The target is a bacterial MafI family immunity protein: MMNDYQKIENALGSLLAVLADSFTESEFNEVKEFIDAGEYGIALETLIDIIEDESKSISKEALLLAKKAGECMDMDSNTIEKRVSRYVKKTG

The starting binder is a nanobody, numbered sequentially along its chain: EVQLVESGGGVVQPGRSLRLSCAASGFKFIFYLMHWVRQAPGKGLEWIGNINPVGNTVYNPSLKSLVTISRDDSTNTLYLQMNSLRAEDTAIYYCARLPNYDGSDLDRDDPSGYWGKGTLVTVSS

A model of the two together, with the target as the first chain:
């Protein structure tokens, strides 16, 4: 069974991976450095700030993984959805 | 061009250990979740596990005690360590960069996925 830190890292790592095409190398590394340092809340907040500030186009999977990461850290999923959902690309 | 090249396969005796490598090029390896998948003779694809950009691994529960996945981002190399090999572990072993972040919907013909050509492991007396 994954422990709590492994669950958070799985969600954040998966989230970062699905954003690989949207994020620059600098943005990716900034978030990854927070994850590597165990600063998971800061990592998620930084990731969401980048999406908002750069108006990133993201997948539905990225939204779902952002919510899952927040849930693993006892954050409010509705707050995350409100911030991020407008950046989800429309399905073609 | 995305390329994945597996190596380290061959004939091994039962009970032995083997480490497979996958050399990645043509993309920013450090950004991607990577998978190992195998296909035994006459059988379908079986997901072994994956490793994400921060080093977290998830394994097929039936194989969890037998395998370890690791990555070396400085050499763009993915590894599969297999222990206590048995005849039923005979298979072609693939590394892959897949659109799914879990082991679902494996399809080597899906153009959104990138697969190596595979390396054959034969476990035989």
């Amino acid at each position: 069974m994954m422990n709590d830190y492994q669950k958070i890292e799985n969600a954040l790592g998966s989230l970062l991976a699905v954003l690989a095409d949207s994020f620059t190398e600098s943005e990716f590394n900034e978030v990854k450095e927070f994850i590597d340092a165990g600063e998971y809340g800061i990592a998620l907040e930084t990731l969401i700030d980048i999406i908002e500030d750069e108006s990133k186009s993201i997948s539905k999977e990225a939204l779902l993984l952002a919510k899952k990461a927040g849930e693993c850290m006892d954050m409010d999923s509705n707050t995350i959805e409100k911030r991020v959902s407008r950046y989800v690309k429309k399905t073609g | 061009e995305v390329q994945l090249v597996e190596s380290g396969g061959g004939v091994v005796q039962p009970g032995r250990s083997l480490r497979l490598s996958c050399a990645a090029s043509g993309f920013k390896f450090i950004f991607y979740l990577m998978h190992w998948v195998r296909q035994a003779p006459g059988k379908g694809l079986e997901w072994i596990g994956n490793i994400n950009p921060v080093g977290n691994t998830v394994y097929n529960p039936s194989l969890k005690s037998l395998v370890t996945i690791s990555r070396d981002d400085s050499t763009n190399t993915l590894y599969l360590q297999m222990n206590s090999l048995r005849a039923e572990d005979t298979a072609i072993y693939y590394c892959a960069r897949l659109p799914n972040y879990d082991g679902s919907d494996l399809d080597r013909d899906d153009p959104s996925g990138y697969w190596g050509k595979g390396t054959l492991v034969t476990v035989s007396s």

Every structure and binding outcome described here is a computational prediction, not a measurement.

## Mutant 1: P53V

What happens when valine replaces the proline in the binder's CDR2 loop?

Result: Computed binding goes down, and the parent sequence is kept. P53 rests against target A17 and F28, whereas the valine mutant cannot be placed reliably on the target. Both side chains are nonpolar, so proline's shape or its restraint of the backbone may be what matters.

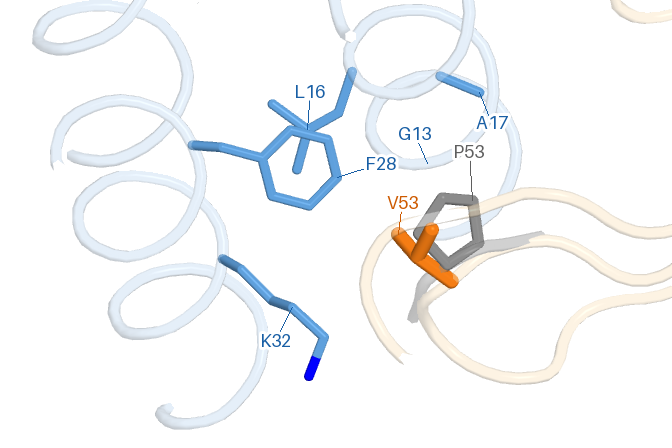
P53V, with the old side chain in gray, the new one in orange and target residues, including A17 and F28, in blue. Only one of the repeated predictions is pictured each time, with dashes for its possible hydrogen bonds; a bond that most other predictions lack is treated as absent in the text.

## Mutant 2: Y101G

How does binding respond to glycine at position 101 in CDR3?

Result: Predicted affinity is lower, so Y101 stays. Its ring lies against target S14 and L65. Glycine has no side chain to cover that patch and may also loosen the loop, which could explain why no clear binding mode emerges.

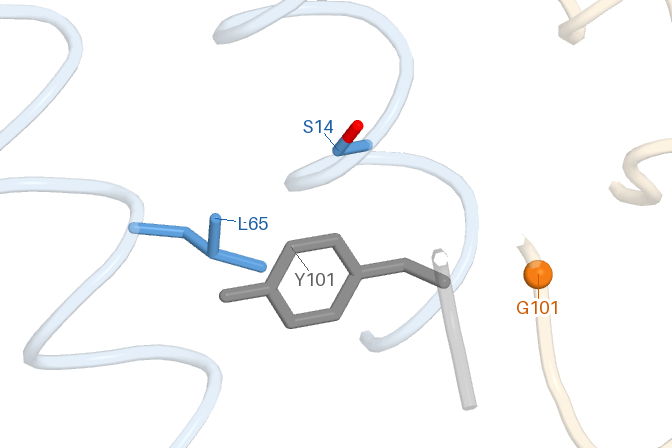
Y101G beside target S14 and L65.

## Mutant 3: N52Y

Does tyrosine suit position 52 in CDR2?

Result: The change is predicted to diminish binding and is dropped. N52 hydrogen-bonds to the backbone of target E9 and sits against target G13. A glycine lets a partner come very close to its helix, perhaps too close here for a ring, although the mutant's own contacts are uncertain.

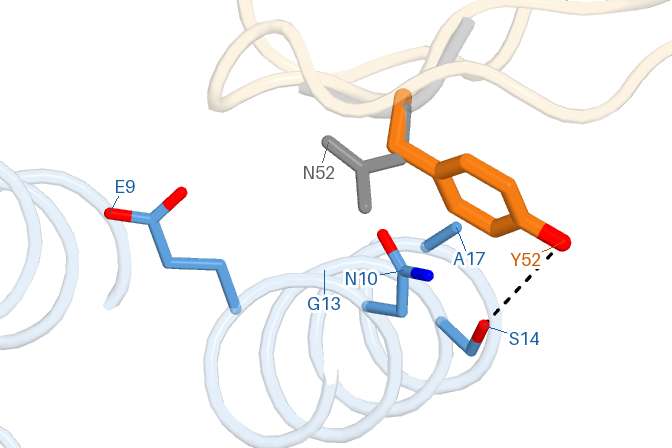
N52Y near target E9, N10, G13 and S14.

## Mutant 4: L33I+N52H

What about histidine at 52, together with isoleucine at 33 in CDR1?

Result: The modelled interaction gets weaker, and neither change is kept. L33 only grazes target S14 and A17, while N52 supplies a hydrogen bond. The mutant has no dependable pose, and this comparison cannot separate the two effects.

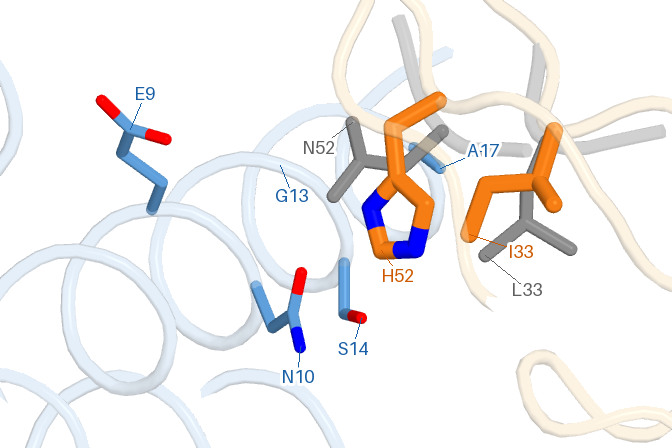
L33I+N52H near target E9, G13, S14 and A17.

## Mutant 5: P53W

How does tryptophan fare at position 53?

Result: It is predicted to be damaging, so proline remains. The larger ring offers more nonpolar surface, yet no convincing complex forms in the model. The space beside target A17 and F28 may be too small, or the loop may depend on proline's rigidity.

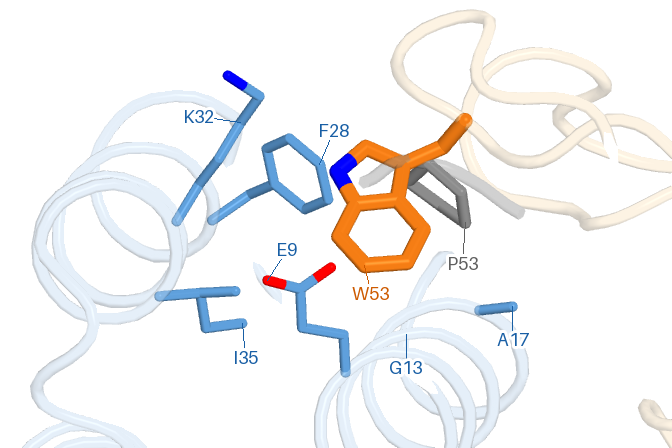
P53W among target A17, F28, K32 and I35.

## Mutant 6: P53N

And what does a small polar residue, asparagine, do there?

Result: Computed binding goes down sharply, and P53 stays. The mutant's placement is unresolved, but an amide is plausibly a poor partner for target A17 and F28. Giving up nonpolar character as well as the proline ring may explain why it fares worse than valine or tryptophan.

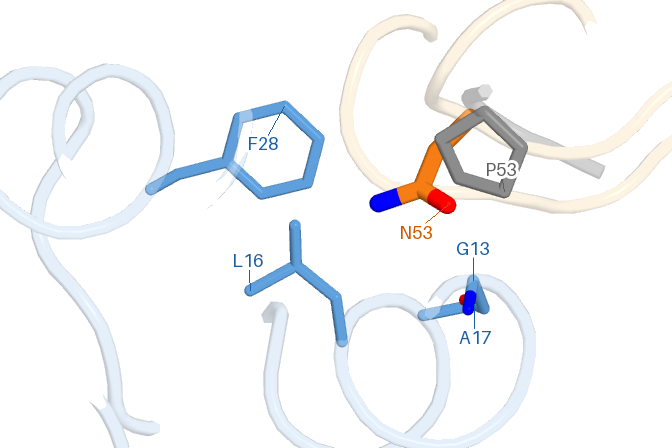
P53N near target L16, A17 and F28.

## Mutant 7: F31W

What follows from enlarging the aromatic ring at position 31 in CDR1?

Result: The change is predicted to be tolerated, with binding about the same, and the parent sequence stands. Tryptophan touches target A20, E25 and F28, just as phenylalanine does. This patch seems to accept a bigger ring without rewarding it.

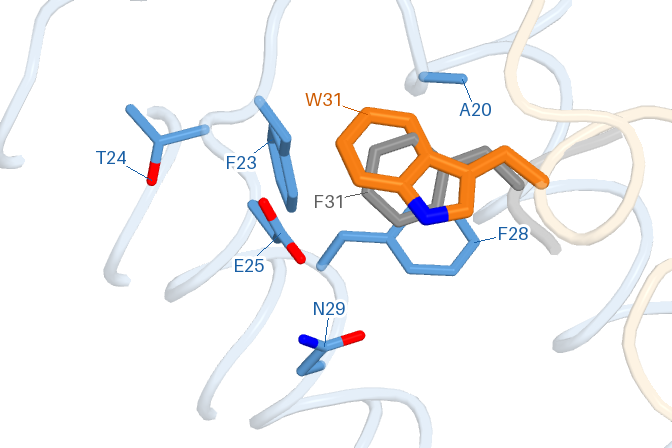
F31W beside target A20, E25 and F28.

## Mutant 8: V54F

What does phenylalanine do in place of valine at position 54 in CDR2?

Result: Predicted affinity is much higher, and this mutant becomes the parent sequence. Valine touches target E9 and I35, and phenylalanine extends that reach to G13, L16 and K32. The ring probably fills a hollow between helical side chains, where even glutamate and lysine offer nonpolar stems.

The binder also shifts. Its K28 trades a salt bridge with target E25 for hydrogen bonds to the backbone of target A20 and F23, and its I30 meets E25. The hydrogen bonds from binder Y32 to target D21 and from binder N52 to the target E9 backbone disappear.

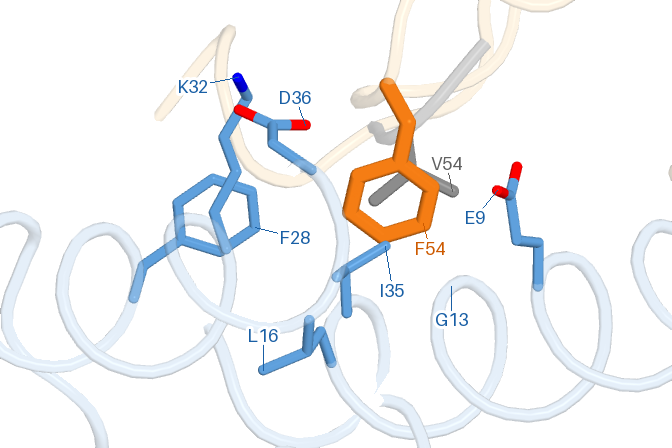
V54F among target E9, G13, L16, K32 and I35.

## Mutant 9: K28T

How does this parent sequence respond to threonine at position 28 in CDR1?

Result: The modelled interaction gets much weaker, so K28 is retained. In this parent's pose, the long lysine reaches the backbone of target A20 and F23. Threonine is probably too short to do so, and the mutant finds no well-defined position.

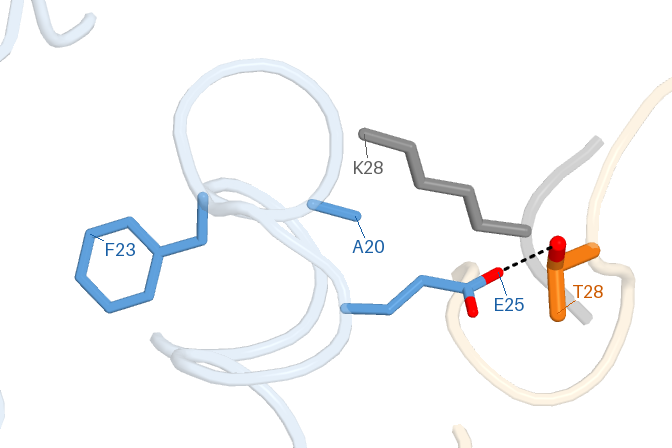
K28T near target A20, F23 and E25.

## Mutant 10: F31Y

What is the effect of adding a hydroxyl to the ring at position 31?

Result: The change is predicted to boost binding and is carried forward. F31 touches target A20, F23, T24, E25 and F28, while Y31 keeps only E25 and F28, so the gain may come from the accompanying shift in pose.

Binder Y32 regains its hydrogen bond to target D21, and binder N52 bonds to the backbone of target N10 and settles against G13. Meanwhile, binder K28 releases the target backbone, and binder I30 leaves target E25.

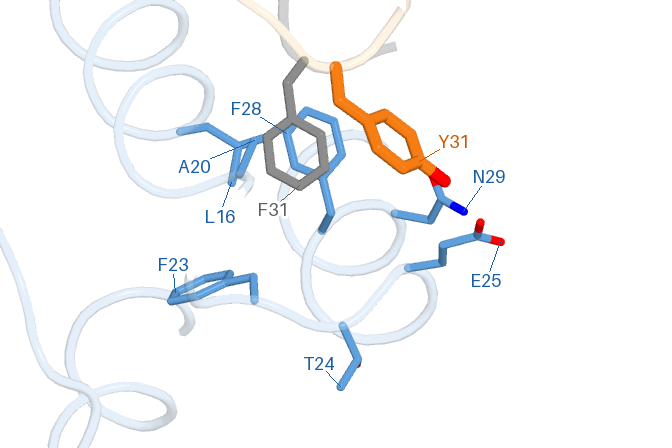
F31Y with target A20, F23, T24, E25 and F28.

## Mutant 11: N52T

How does threonine, another small polar residue, compare with asparagine at 52?

Result: Predicted affinity is far lower, and N52 stays. In the parent sequence it lies over target G13 and hydrogen-bonds to target S14 and the N10 backbone. The mutant yields no trustworthy structure, but a shorter, branched side chain probably cannot span the same partners.

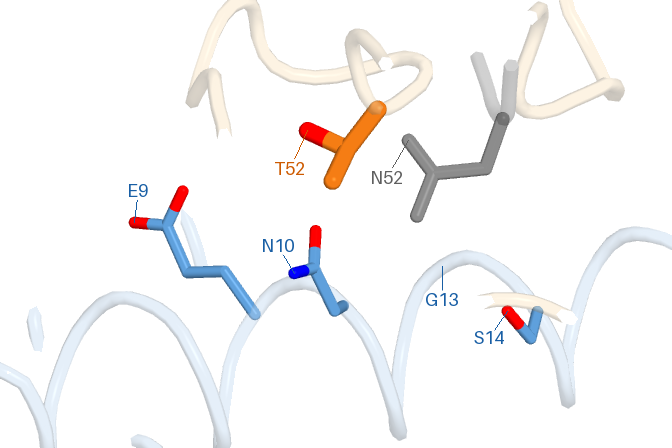
N52T beside target N10, G13 and S14.

## Mutant 12: F54I

What happens when isoleucine replaces the ring at position 54?

Result: Computed binding goes down steeply, so F54 is kept. Isoleucine still meets target E9, G13, K32 and I35 but misses L16, as valine did. Reaching that leucine may be part of the ring's value.

Elsewhere, binder L33 and P53 gain contact with target A17 and F28, respectively. However, polar links break between binder N52 and target S14, the binder T57 backbone and target N10, and binder R97 and target D21.

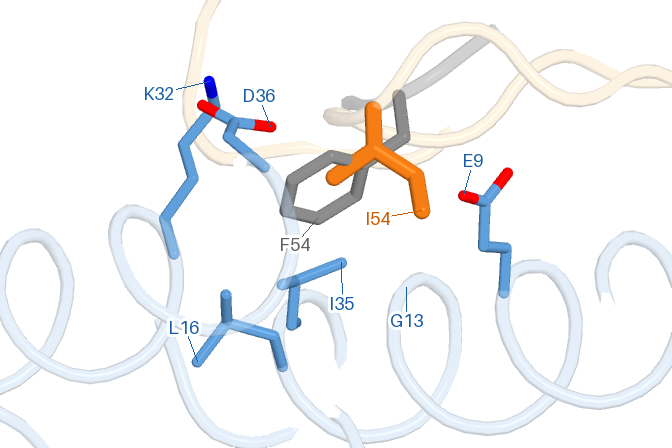
F54I among target E9, G13, L16, K32 and I35.

## Mutant 13: N56L

Does leucine suit position 56 in CDR2?

Result: It is predicted to be very damaging and is set aside. N56 lies against target E9 and N10. Leucine is similar in size but its side chain cannot hydrogen-bond, a likely drawback among polar neighbours. Where the mutant would sit is unclear.

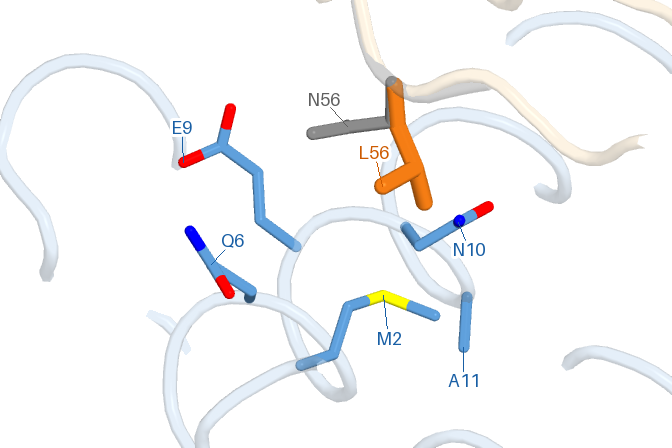
N56L laid onto the parent's pose, near target Q6, E9 and N10.

## Mutant 14: Y32H+N100Q

What do histidine at 32 in CDR1 and glutamine at 100 in CDR3 do together?

Result: The pair is predicted to diminish binding greatly, and both changes are dropped. Y32 rests on target A20 and D21 and hydrogen-bonds to D21, whereas N100 merely brushes target E61. Losing the tyrosine is a plausible cause, but the changes are not separated and the mutant's pose is unreliable.

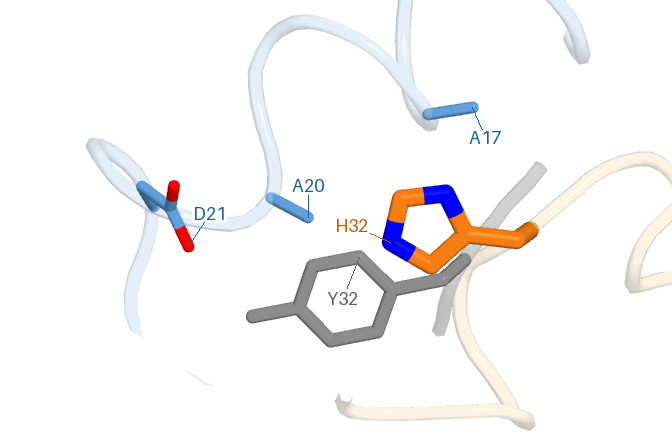
Y32H near target A17, A20 and D21.

## Mutant 15: Y32L

How does leucine fare at position 32 as a single change?

Result: The modelled interaction gets weaker, and Y32 remains. Leucine gives up the contacts with target A20 and D21 and only skims A17, while binder Y101 loses touch with target S14. Tyrosine's reach and hydroxyl, which histidine also lacks, appear to matter here.

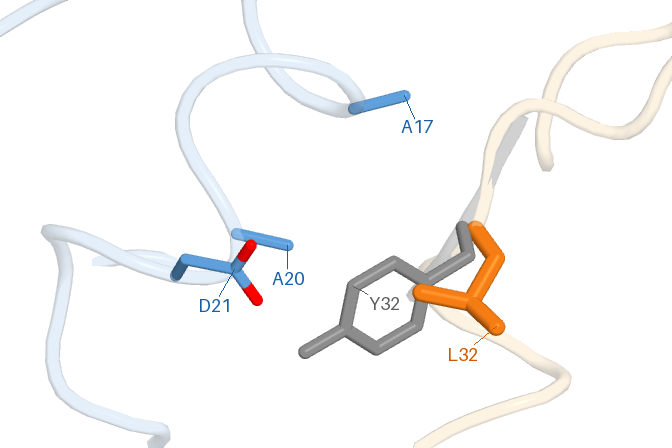
Y32L beside target A17, A20 and D21.

## Mutant 16: N52H

What does histidine at 52 do without a change at 33?

Result: Computed binding goes down a long way, so the parent sequence is unchanged. As with every other replacement of N52, the binder's placement becomes uncertain. Histidine can form hydrogen bonds, but its ring probably fits poorly where the amide meets target N10, G13 and S14.

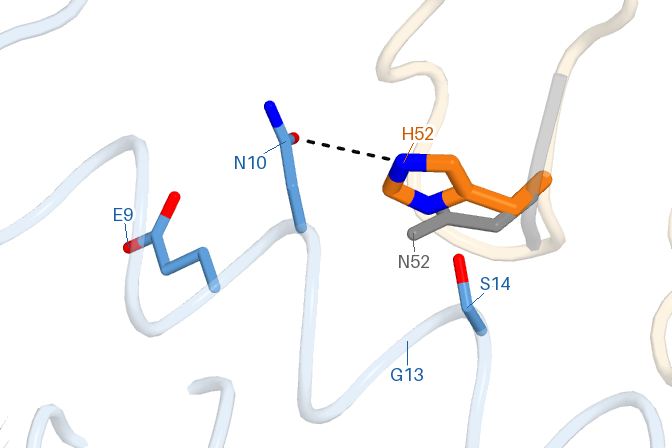
N52H near target N10, G13 and S14.

## Mutant 17: Y31L

How does leucine compare with tyrosine at position 31?

Result: Predicted affinity is much lower, and Y31 stays against target E25 and F28. The mutant's contacts cannot be read with confidence. Since phenylalanine, tryptophan and tyrosine are all accommodated, this site seems to prefer a flat aromatic face.

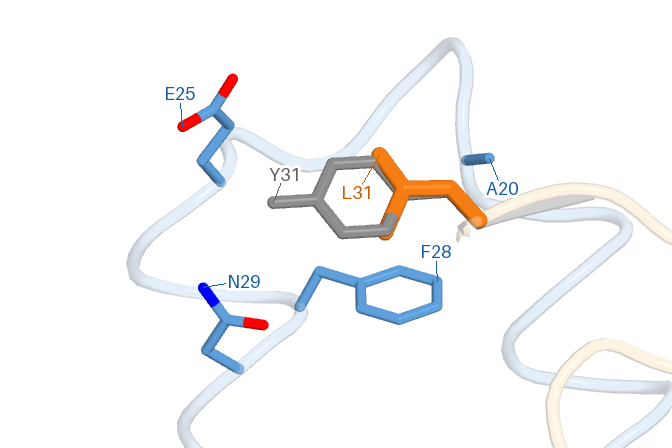
Y31L laid onto the parent's pose, near target A20, E25 and F28.

## Mutant 18: K28T+Y101I

What comes of pairing threonine at 28 with isoleucine at 101?

Result: The pair is predicted to be advantageous, and both changes are kept. K28 forms a salt bridge with target E25 in this parent, whereas T28 makes no lasting contact. I101 retains tyrosine's contacts with target E61 and L65 but leaves S14. Binder N52 now nestles against target S14, and binder R97 loses its salt bridge with target D21.

These contacts do not readily explain the gain, and neither change can take the credit alone. K28T was strongly unfavorable in mutant 9, where lysine held the target backbone, so its effect may depend on the pose or on the accompanying change.

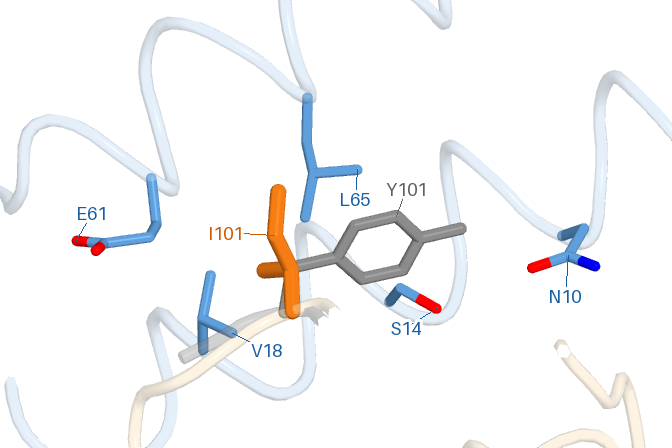
Y101I near target S14, V18, E61 and L65.

## The best design

The highest-ranked design carries K28T+F31Y+V54F+Y101I. Its interface is modelled with confidence, and its predicted affinity is far higher than that of the starting binder.

Its sequence is: EVQLVESGGGVVQPGRSLRLSCAASGFTFIYYLMHWVRQAPGKGLEWIGNINPFGNTVYNPSLKSLVTISRDDSTNTLYLQMNSLRAEDTAIYYCARLPNIDGSDLDRDDPSGYWGKGTLVTVSS

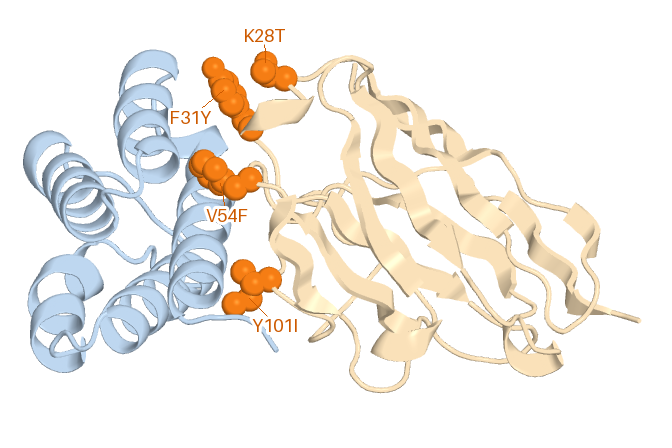
The whole final complex, with the target in pale blue, the binder in pale orange and the side chains that differ from the start as orange spheres.

## What this target wants from a binder

The predictions favor aromatic rings laid against the target's helices, supported by closely fitted polar groups. In CDR2, they favor phenylalanine at 54, where it spans target E9, G13, L16, K32 and I35, and proline at 53 against target A17. Asparagine is preferred at 52, bonding to target S14 and the N10 backbone, and at 56, bonding to target E9. The backbone of binder T57 adds a hydrogen bond to target N10.

In CDR1, the predictions favor an aromatic residue at 31, preferably tyrosine, which in the final model lies on target F28 and hydrogen-bonds to E25. Tyrosine at 32 covers target A20 and bonds to D21. In CDR3, position 101 appears to need a substantial side chain against target E61 and L65, and isoleucine serves when paired with binder T28.

The changes predicted to be best avoided are replacing P53 or N52, putting an aliphatic side chain at 31, 32 or 54, leucine at 56, and glycine at 101. Position 28 depends on context, so check what a lysine there holds in the modelled pose before removing it.